# Mutating a minibinder against a Bradyrhizobium MarR regulator

How does a small helical protein grip a surface that is partly greasy and partly charged? This site on a MarR family transcriptional regulator from Bradyrhizobium combines strands bearing small hydrophobic side chains with helices bearing aspartates and arginines. A binder must cover nonpolar atoms without stranding charges away from water.

Target sequence: MSKSASAGAQRDAAKQESEIGLGELENHLGYFLRRLQHWVFRDANAALAAVDLDVILYSILETIAANPGTTQIAVAGALGIERARMVALLDGLQDAGLIVRARSEQDRRAHALGLTPRGRIILKKANALVAAHEKRVARRLGVDNYRRALAALSQFETG

Starting 65-residue binder: DYMYELYVLYQKNPEKGYKEAKRQLAKLLRDAKEGKISPDSKEFKRQHMFLKDLIAEYEQYKKNQ

Here is the predicted structure of the unmutated complex.
């Protein structure tokens, strides 16, 4: 057993060491949710780039569309977006001509939000891209696993 | 700001909103010609885009009736 056998064993050991074991993380739901979220957001953001959106901007537009008369504060709360960040995001959406804002008659400190005609057109295109994205997620997980995961996760209450 | 109020009017009564958008567009273009607003300003571009898109949407809707 010469240098060649030792070199072969070293290459096998290095190859084995490049495969990282997860230890107790293999029993942690949160670890796999983090991995799933990473892949899902990357794929969705890549798809939404076609209309100059990302997952966060898409979520804002969809929430406005689904909640007529909603406010900046309500959308930020629903999406878990910090207030200063929400202001900057809404400024960008308004500059792109996708939303309108004004003081709410019910709360003079809140800004009411609406989608412009351009905003509705862009959101319709984005919804088609997101639908295709969701099909890719379902194929990657398996349709049955996707359905079970969605059903389980949508029932989770943070409150 | 008139854009949100116009948005609300259009949602409630598309024909009235359309007519008001045309009046506002005519006013915006007149103000630009008279030097009251620069056509390169962010303010002009926001209004012009909103008004043109609203007008176009309504006209397309009427064509499809």
């Amino acid at each position: 057993m010469s240098k060649s056998a030792s070199a072969g064993a070293q290459r096998d050991a290095a190859k084995q060491e490049s495969e990282i074991g997860l230890g107790e993380l293999e029993n942690h739901l949160g670890y796999f949710l983090r991995r799933l979220q990473h892949w899902v957001f990357r794929d969705a953001n890549a798809a939404l780039a076609a209309v100059d959106l990302d997952v966060i901007l898409y979520s804002i537009l969809e929430t406005i569309a689904a909640n007529p008369g909603t406010t900046q504060i309500a959308v930020a709360g629903a999406l878990g977006i910090e207030r200063a960040r929400m202001v900057a995001l809404l400024d960008g959406l308004q500059d792109a001509g996708l939303i309108v804002r004004a003081r709410s008659e019910q709360d003079r400190r809140a800004h009411a939000l609406g989608l412009t005609p351009r905003g509705r057109i862009i959101l319709k295109k984005a919804n088609a891209l997101v639908a295709a994205h969701e099909k890719r997620v379902a194929r990657r997980l398996g349709v049955d696993n996707y359905r079970r995961a969605l059903a389980a996760l949508s029932q989770f209450e943070t409150g | 700001d008139y854009m949100y109020e116009l948005y609300v009017l259009y949602q409630k009564n598309p024909e009235k909103g359309y007519k008001e958008a045309k009046r506002q567009l005519a006013k915006l273009l007149r103000d630009a010609k008279e030097g009251k607003i620069s056509p390169d300003s962010k303010e002009f571009k926001r209004q012009h885009m909103f008004l043109k898109d609203l007008i176009a949407e309504y006209e397309q809707y009427k064509k499809n009736q």

All structures and binding effects here are computed, and none has been measured. Each step mutates the incumbent, the best binder so far, and is compared with it.

## Step 1: Y4R/K42L

Problem: Binder Y4, in helix 1, lies against target V100, R101, A102, A112 and L113. K42, in helix 3, forms a salt bridge with target D95. What does Y4R/K42L do?

Solution: Predicted affinity falls sharply, and no reliable pose emerges. Putting a charge on a largely nonpolar patch and removing a salt bridge could each contribute.

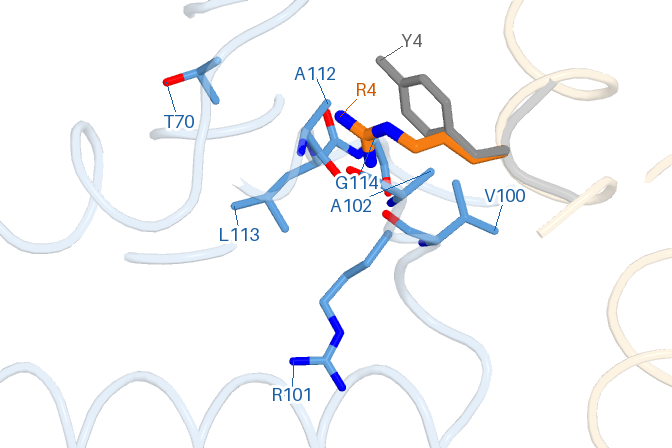
Y4R overlaid on the incumbent's pose near target V100, A102 and L113, with the old side chain gray, the new one orange and target residues blue. Here and below, any dashes link polar atoms that lie close in one sampled model; the text goes by what most predictions agree on, which may be fewer bonds.

## Step 2: Y4D/R46Q/M49Y

Problem: Besides Y4 on the strands, this step changes binder R46, which touches target Q94 and pairs with D95, and M49, which covers target A96, G97 and R118. How does Y4D/R46Q/M49Y fare?

Solution: Predicted affinity falls, and the binder's placement is uncertain. A lost ring, a neutralized charge and added bulk are all possible causes.

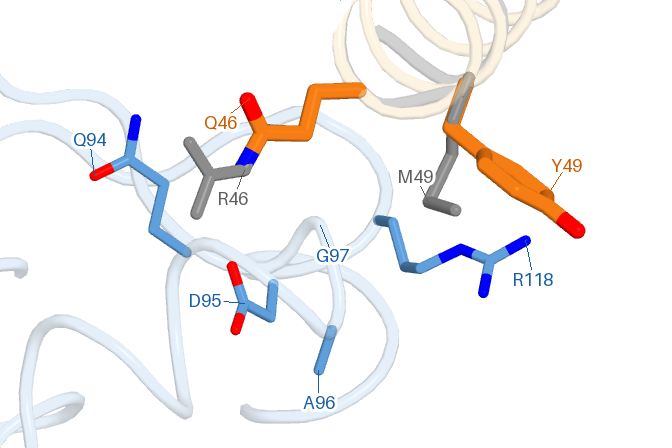
M49Y and R46Q overlaid on the incumbent's pose near target Q94, D95, G97 and R118.

## Step 3: M49K/L54K

Problem: Binder M49 rests on target A96, G97 and R118, while L54, also in helix 3, grazes target P117. What follows from M49K/L54K?

Solution: There is a large fall in predicted affinity, with no dependable pose. The lysines may be poorly hydrated here, or repelled by target R118 and R120.

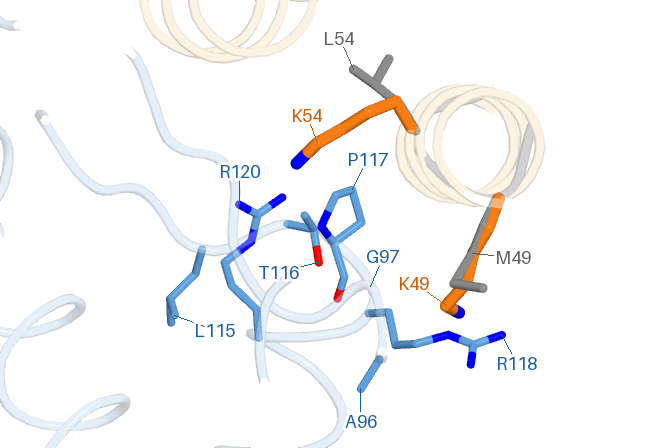
M49K and L54K overlaid on the incumbent's pose near target G97, P117 and R118.

## Step 4: F50V

Problem: Binder F50, in helix 3, contacts target V100 and T116. What happens with the smaller side chain of F50V?

Solution: Predicted affinity falls, and the model cannot place the binder with confidence. Valine is probably too short to fill the ring's space.

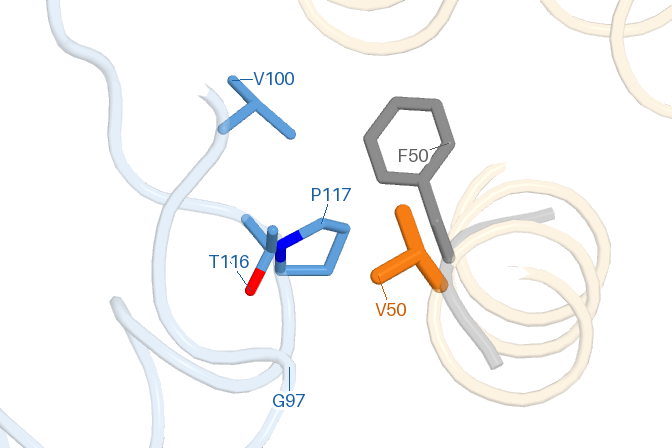
F50V with target G97, V100, T116 and P117.

## Step 5: E57D

Problem: Binder E57, in helix 3, touches target P117 and forms a salt bridge with R120. What does E57D, one methylene shorter, do?

Solution: Predicted affinity rises sharply, and E57D is carried forward. D57 keeps the target P117 contact but shows no salt bridge in this model, so the contacts do not explain the gain.

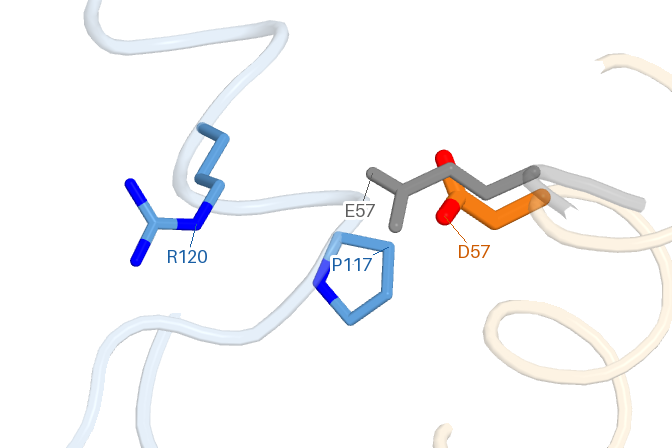
E57D with target P117 and R120.

## Step 6: E5D

Problem: Binder E5, in helix 1, makes no lasting contact with the target. How does E5D compare?

Solution: Predicted affinity is essentially unchanged, and the incumbent stays. D5 makes no lasting contact either. Binder D1 loses a salt bridge to target R103, apparently at little cost.

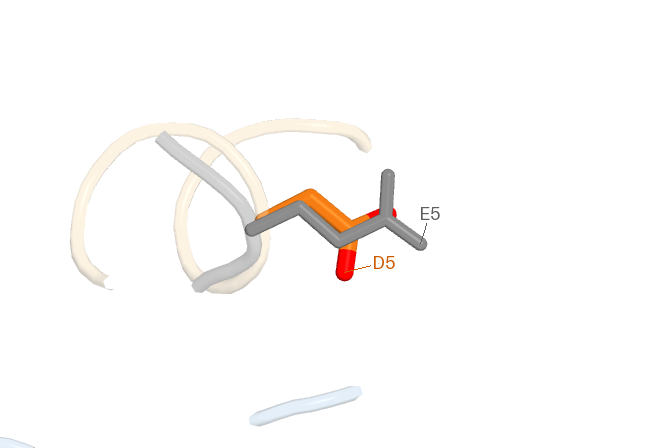
E5D, with no target residue close enough to draw.

## Step 7: D1S/E5D/V8L

Problem: Binder D1, at the chain's start, pairs with target R103. E5 and V8 have no steady target partners. What comes of D1S/E5D/V8L?

Solution: Predicted affinity rises, and all three mutations join the incumbent. S1 just brushes target R101, while D5 and L8 stay out of steady contact. E5D alone was neutral, which points toward the other two. Serine can cap a helix and leucine favors one more than valine does, but the contacts offer no explanation.

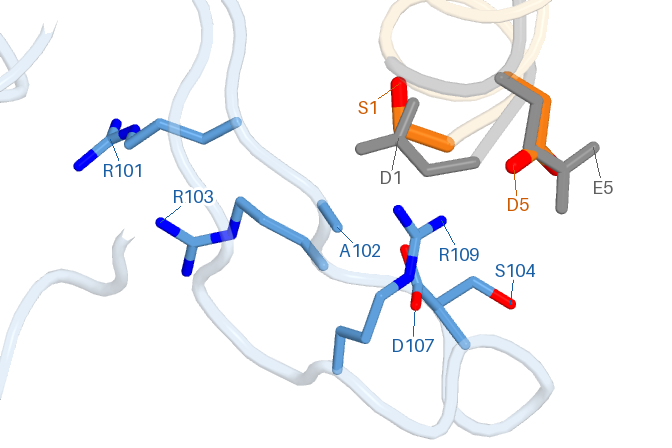
D1S and E5D near target R101, R103 and S104.

## Step 8: M49L/L54I

Problem: In the incumbent, binder M49 contacts target G97 and R118, and L54 grazes target P117. What is the effect of M49L/L54I?

Solution: Predicted affinity rises, and both mutations are kept. L49 contacts only target G97, while I54 now rests against P117. Binder D53 trades its salt bridge with target R118 for hydrogen bonds to T116 and the R118 backbone, plus contact with P117. Helix 3 seems to seat more closely, though neither mutation can be credited alone.

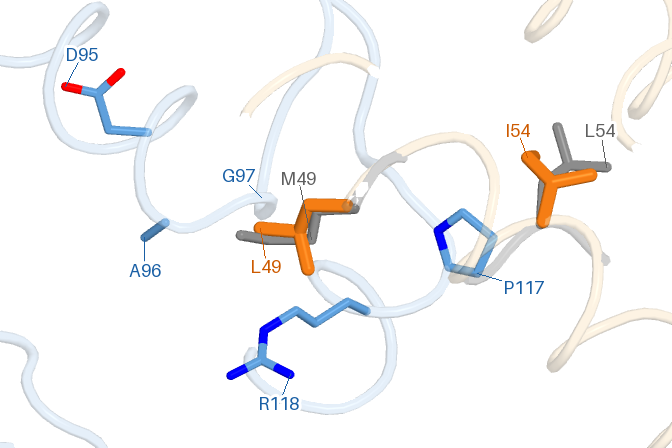
M49L and L54I with target G97, P117 and R118.

## Step 9: Y7W/Q11H/L49M

Problem: Binder Y7, in helix 1, covers target V100 and G114. Q11 has no steady contact, and L49 sits on target G97. Where does Y7W/Q11H/L49M lead?

Solution: Predicted affinity falls steeply. W7 keeps the old contacts and adds a hydrogen bond to the target L115 backbone, H11 remains free, and M49 reaches target A96 and R118 too. However, binder D53 reverts to its salt bridge, losing both hydrogen bonds and the target P117 contact. That loss may outweigh the additions.

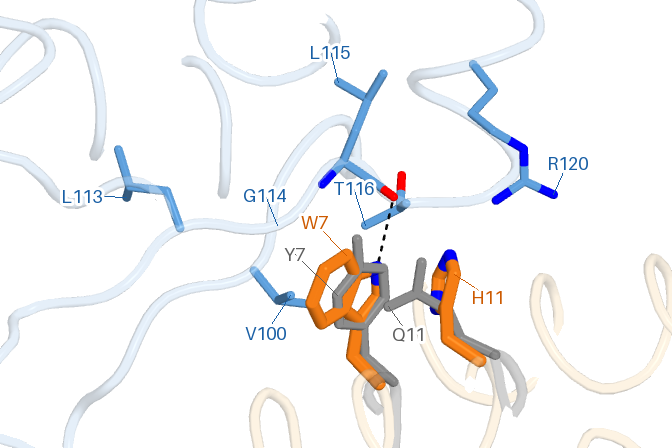
Y7W and Q11H near target V100, G114 and L115.

## Step 10: Y7H/L49I/I54V

Problem: Binder Y7 covers target V100 and G114, L49 meets target G97, and I54 meets target P117. How does Y7H/L49I/I54V perform?

Solution: Predicted affinity falls. H7 and V54 keep their partners, and binder R46 gains packing against target D95, but I49 only skims target D95, G97 and R118. Smaller side chains at 7 and 54 and a differently branched one at 49 may loosen the fit.

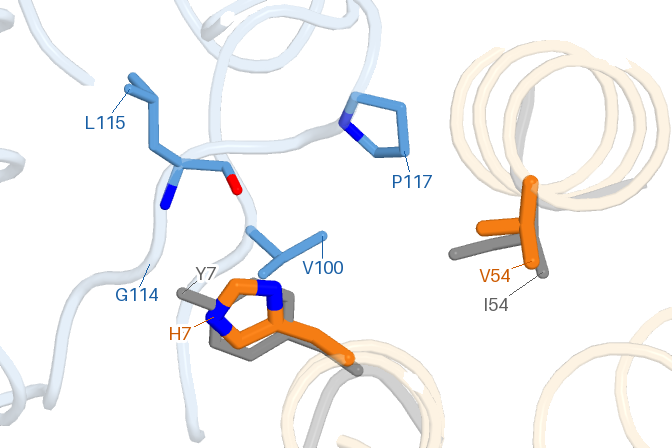
Y7H and I54V with target V100, G114 and P117.

## Step 11: I54E

Problem: Binder I54 leans on the ring of target P117, near R118 and R120. What does the acid introduced by I54E do?

Solution: A large fall in predicted affinity results, without a reliable pose. Despite the nearby arginines, this position probably needs a nonpolar side chain, either for the proline or for the binder's own fold.

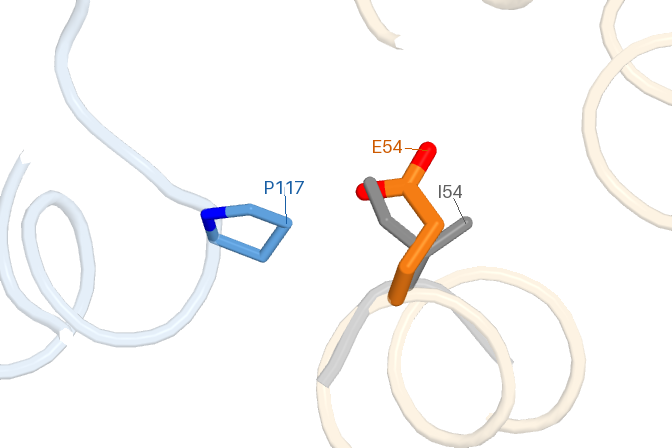
I54E overlaid on the incumbent's pose beside target P117.

## Step 12: Y4H/F50M/D57R

Problem: Binder Y4 and F50 both contact target V100. D57 touches target P117 and, in the current incumbent, pairs with R120. What happens with Y4H/F50M/D57R?

Solution: Predicted affinity falls sharply, and the placement is unresolved. Two large rings are replaced and a positive charge probably faces target R120, so the cost cannot be apportioned.

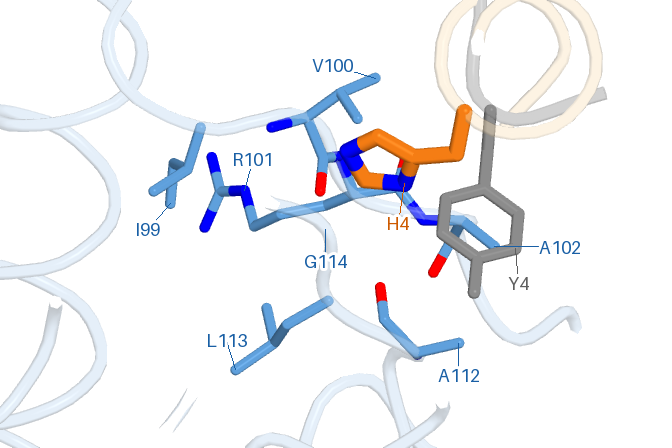
Y4H overlaid on the incumbent's pose near target V100, A102 and L113.

## Step 13: F50L

Problem: Binder F50 spans target V100 and T116. How does F50L, with a side chain longer than valine's, compare with the incumbent?

Solution: Predicted affinity falls. L50 retains target T116 but loses V100, and binder I54 slips off target P117. Together with F50V, this suggests that hydrophobicity is not enough without the ring's size and shape.

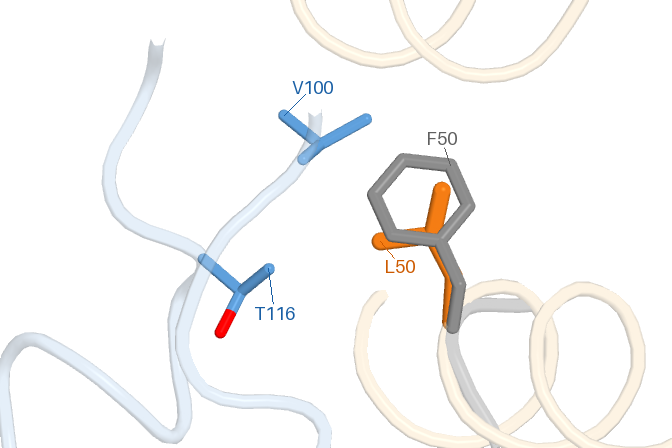
F50L with target V100 and T116.

## Step 14: Y7M/R46N/D53W

Problem: Binder Y7 covers target V100 and G114, R46 now pairs with both target D91 and D95, and D53 hydrogen-bonds to target T116 and the R118 backbone. What does Y7M/R46N/D53W bring?

Solution: The fall in predicted affinity is large, and no trustworthy pose is found. Asparagine cannot form salt bridges, and tryptophan cannot mimic a carboxylate, though the change at 7 may also matter.

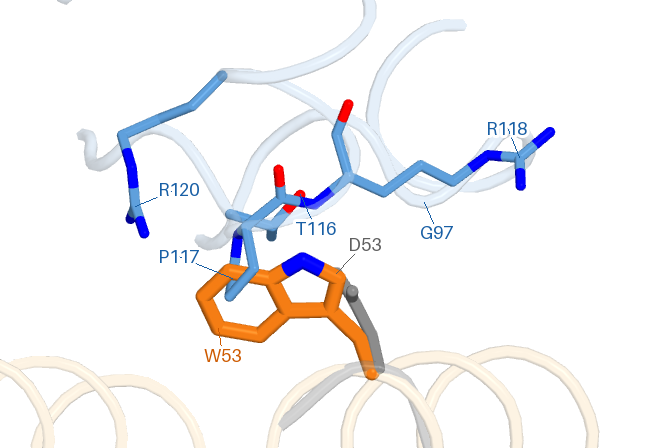
D53W overlaid on the incumbent's pose near target T116, P117 and R118.

## Step 15: L49M/I55K/D57E

Problem: Binder L49 sits on target G97, I55 has no steady contact, and D57 meets target P117 and R120. What is the result of L49M/I55K/D57E?

Solution: Predicted affinity falls. E57 keeps both contacts, K55 makes no steady ones, and M49 spreads onto target A96 and R118. As in step 9, binder D53 swaps its hydrogen bonds for the salt bridge, hinting that methionine disfavors the bonded arrangement. Undoing E57D may contribute too.

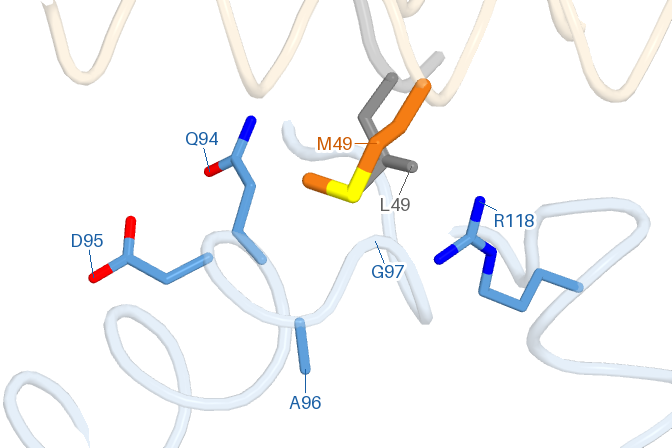
L49M with target A96, G97 and R118.

## Step 16: Y4F/R46L

Problem: Binder Y4 covers the target strands. R46 touches target Q94 and pairs with D91 and D95, although target R101 brings a like charge close. How does Y4F/R46L fare?

Solution: Predicted affinity falls a long way. F4 retains all of the tyrosine's partners, while L46 keeps only target Q94. Binder L49 leaves target G97, and binder D53 loses target T116 and P117 as its R118 salt bridge returns. Losing R46's two salt bridges is the likelier cause, but the missing hydroxyl is not tested alone.

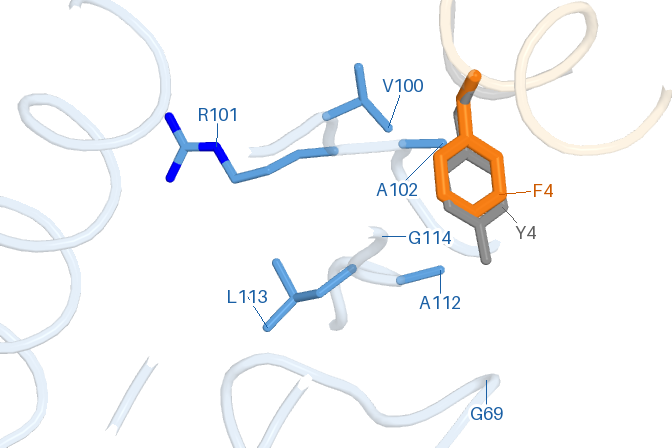
Y4F with target V100, R101, A102, A112 and L113.

## Step 17: Y7E/Y10N

Problem: In helix 1, binder Y7 lies over target V100 and G114, and Y10 lightly touches target P117. What follows from Y7E/Y10N?

Solution: Predicted affinity falls steeply, leaving no credible pose. Glutamate probably suits the uncharged surface poorly, and losing both rings may also weaken the binder's own packing.

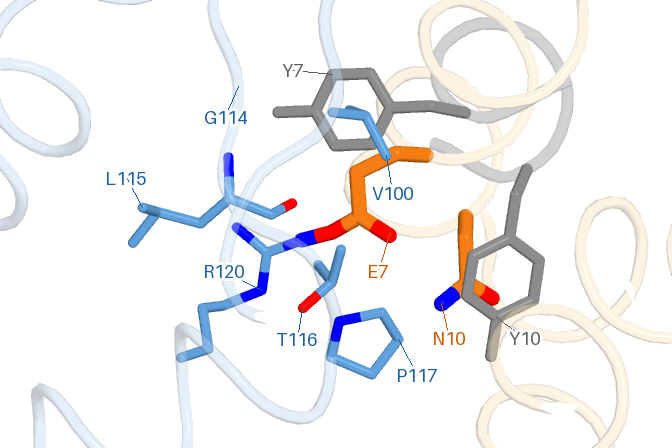
Y7E and Y10N overlaid on the incumbent's pose near target V100, G114 and P117.

## Step 18: Y4S

Problem: Binder Y4 lies across target V100, R101, A102, A112 and L113. What does Y4S, which keeps a hydroxyl but removes the ring, do?

Solution: This single mutation makes predicted affinity fall sharply, and the pose becomes uncertain. Serine presumably leaves the patch uncovered, implying that the ring supplies much of the grip.

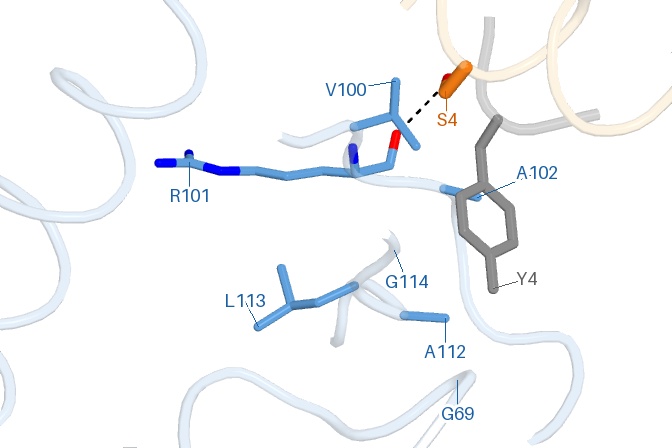
Y4S overlaid on the incumbent's pose near target V100, A102, A112 and L113.

## The resulting binder

The best design is the incumbent from step 8, carrying D1S/E5D/V8L/M49L/L54I/E57D. Its predicted affinity is far above the starting binder's, and its interface is modelled with confidence.

Final sequence: SYMYDLYLLYQKNPEKGYKEAKRQLAKLLRDAKEGKISPDSKEFKRQHLFLKDIIADYEQYKKNQ

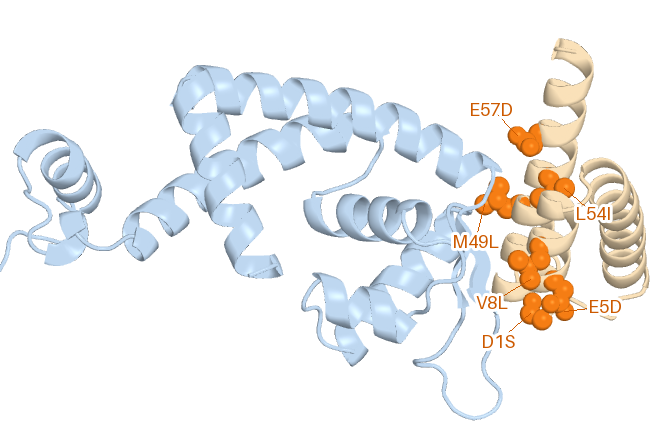
The final complex, with the target pale blue, the binder pale orange and side chains that differ from the start as orange spheres.

## What this target wants

The predictions favor aromatic rings around target V100: binder Y4 across the strands, Y7 over target G114, and F50 reaching target T116. Single mutations support this at 4 and 50, whereas 7 was only changed alongside other positions. In helix 3, they favor leucine at 49 against target G97 together with isoleucine at 54 against target P117.

Around this packing, the models favor complementary polar groups. Binder K42 and R46 meet target D95, with R46 also reaching D91, though neither was mutated alone. Binder D53 hydrogen-bonds to target T116 and the R118 backbone. At binder 57, beside target P117 and R120, aspartate is strongly preferred to glutamate.

The predictions argue against shrinking the rings, placing charges at the nonpolar positions, or removing the positive charges facing the target's aspartates. They also caution against adding contacts at the expense of binder D53's hydrogen bonds, since every variant seen to lose either bond has lower predicted affinity.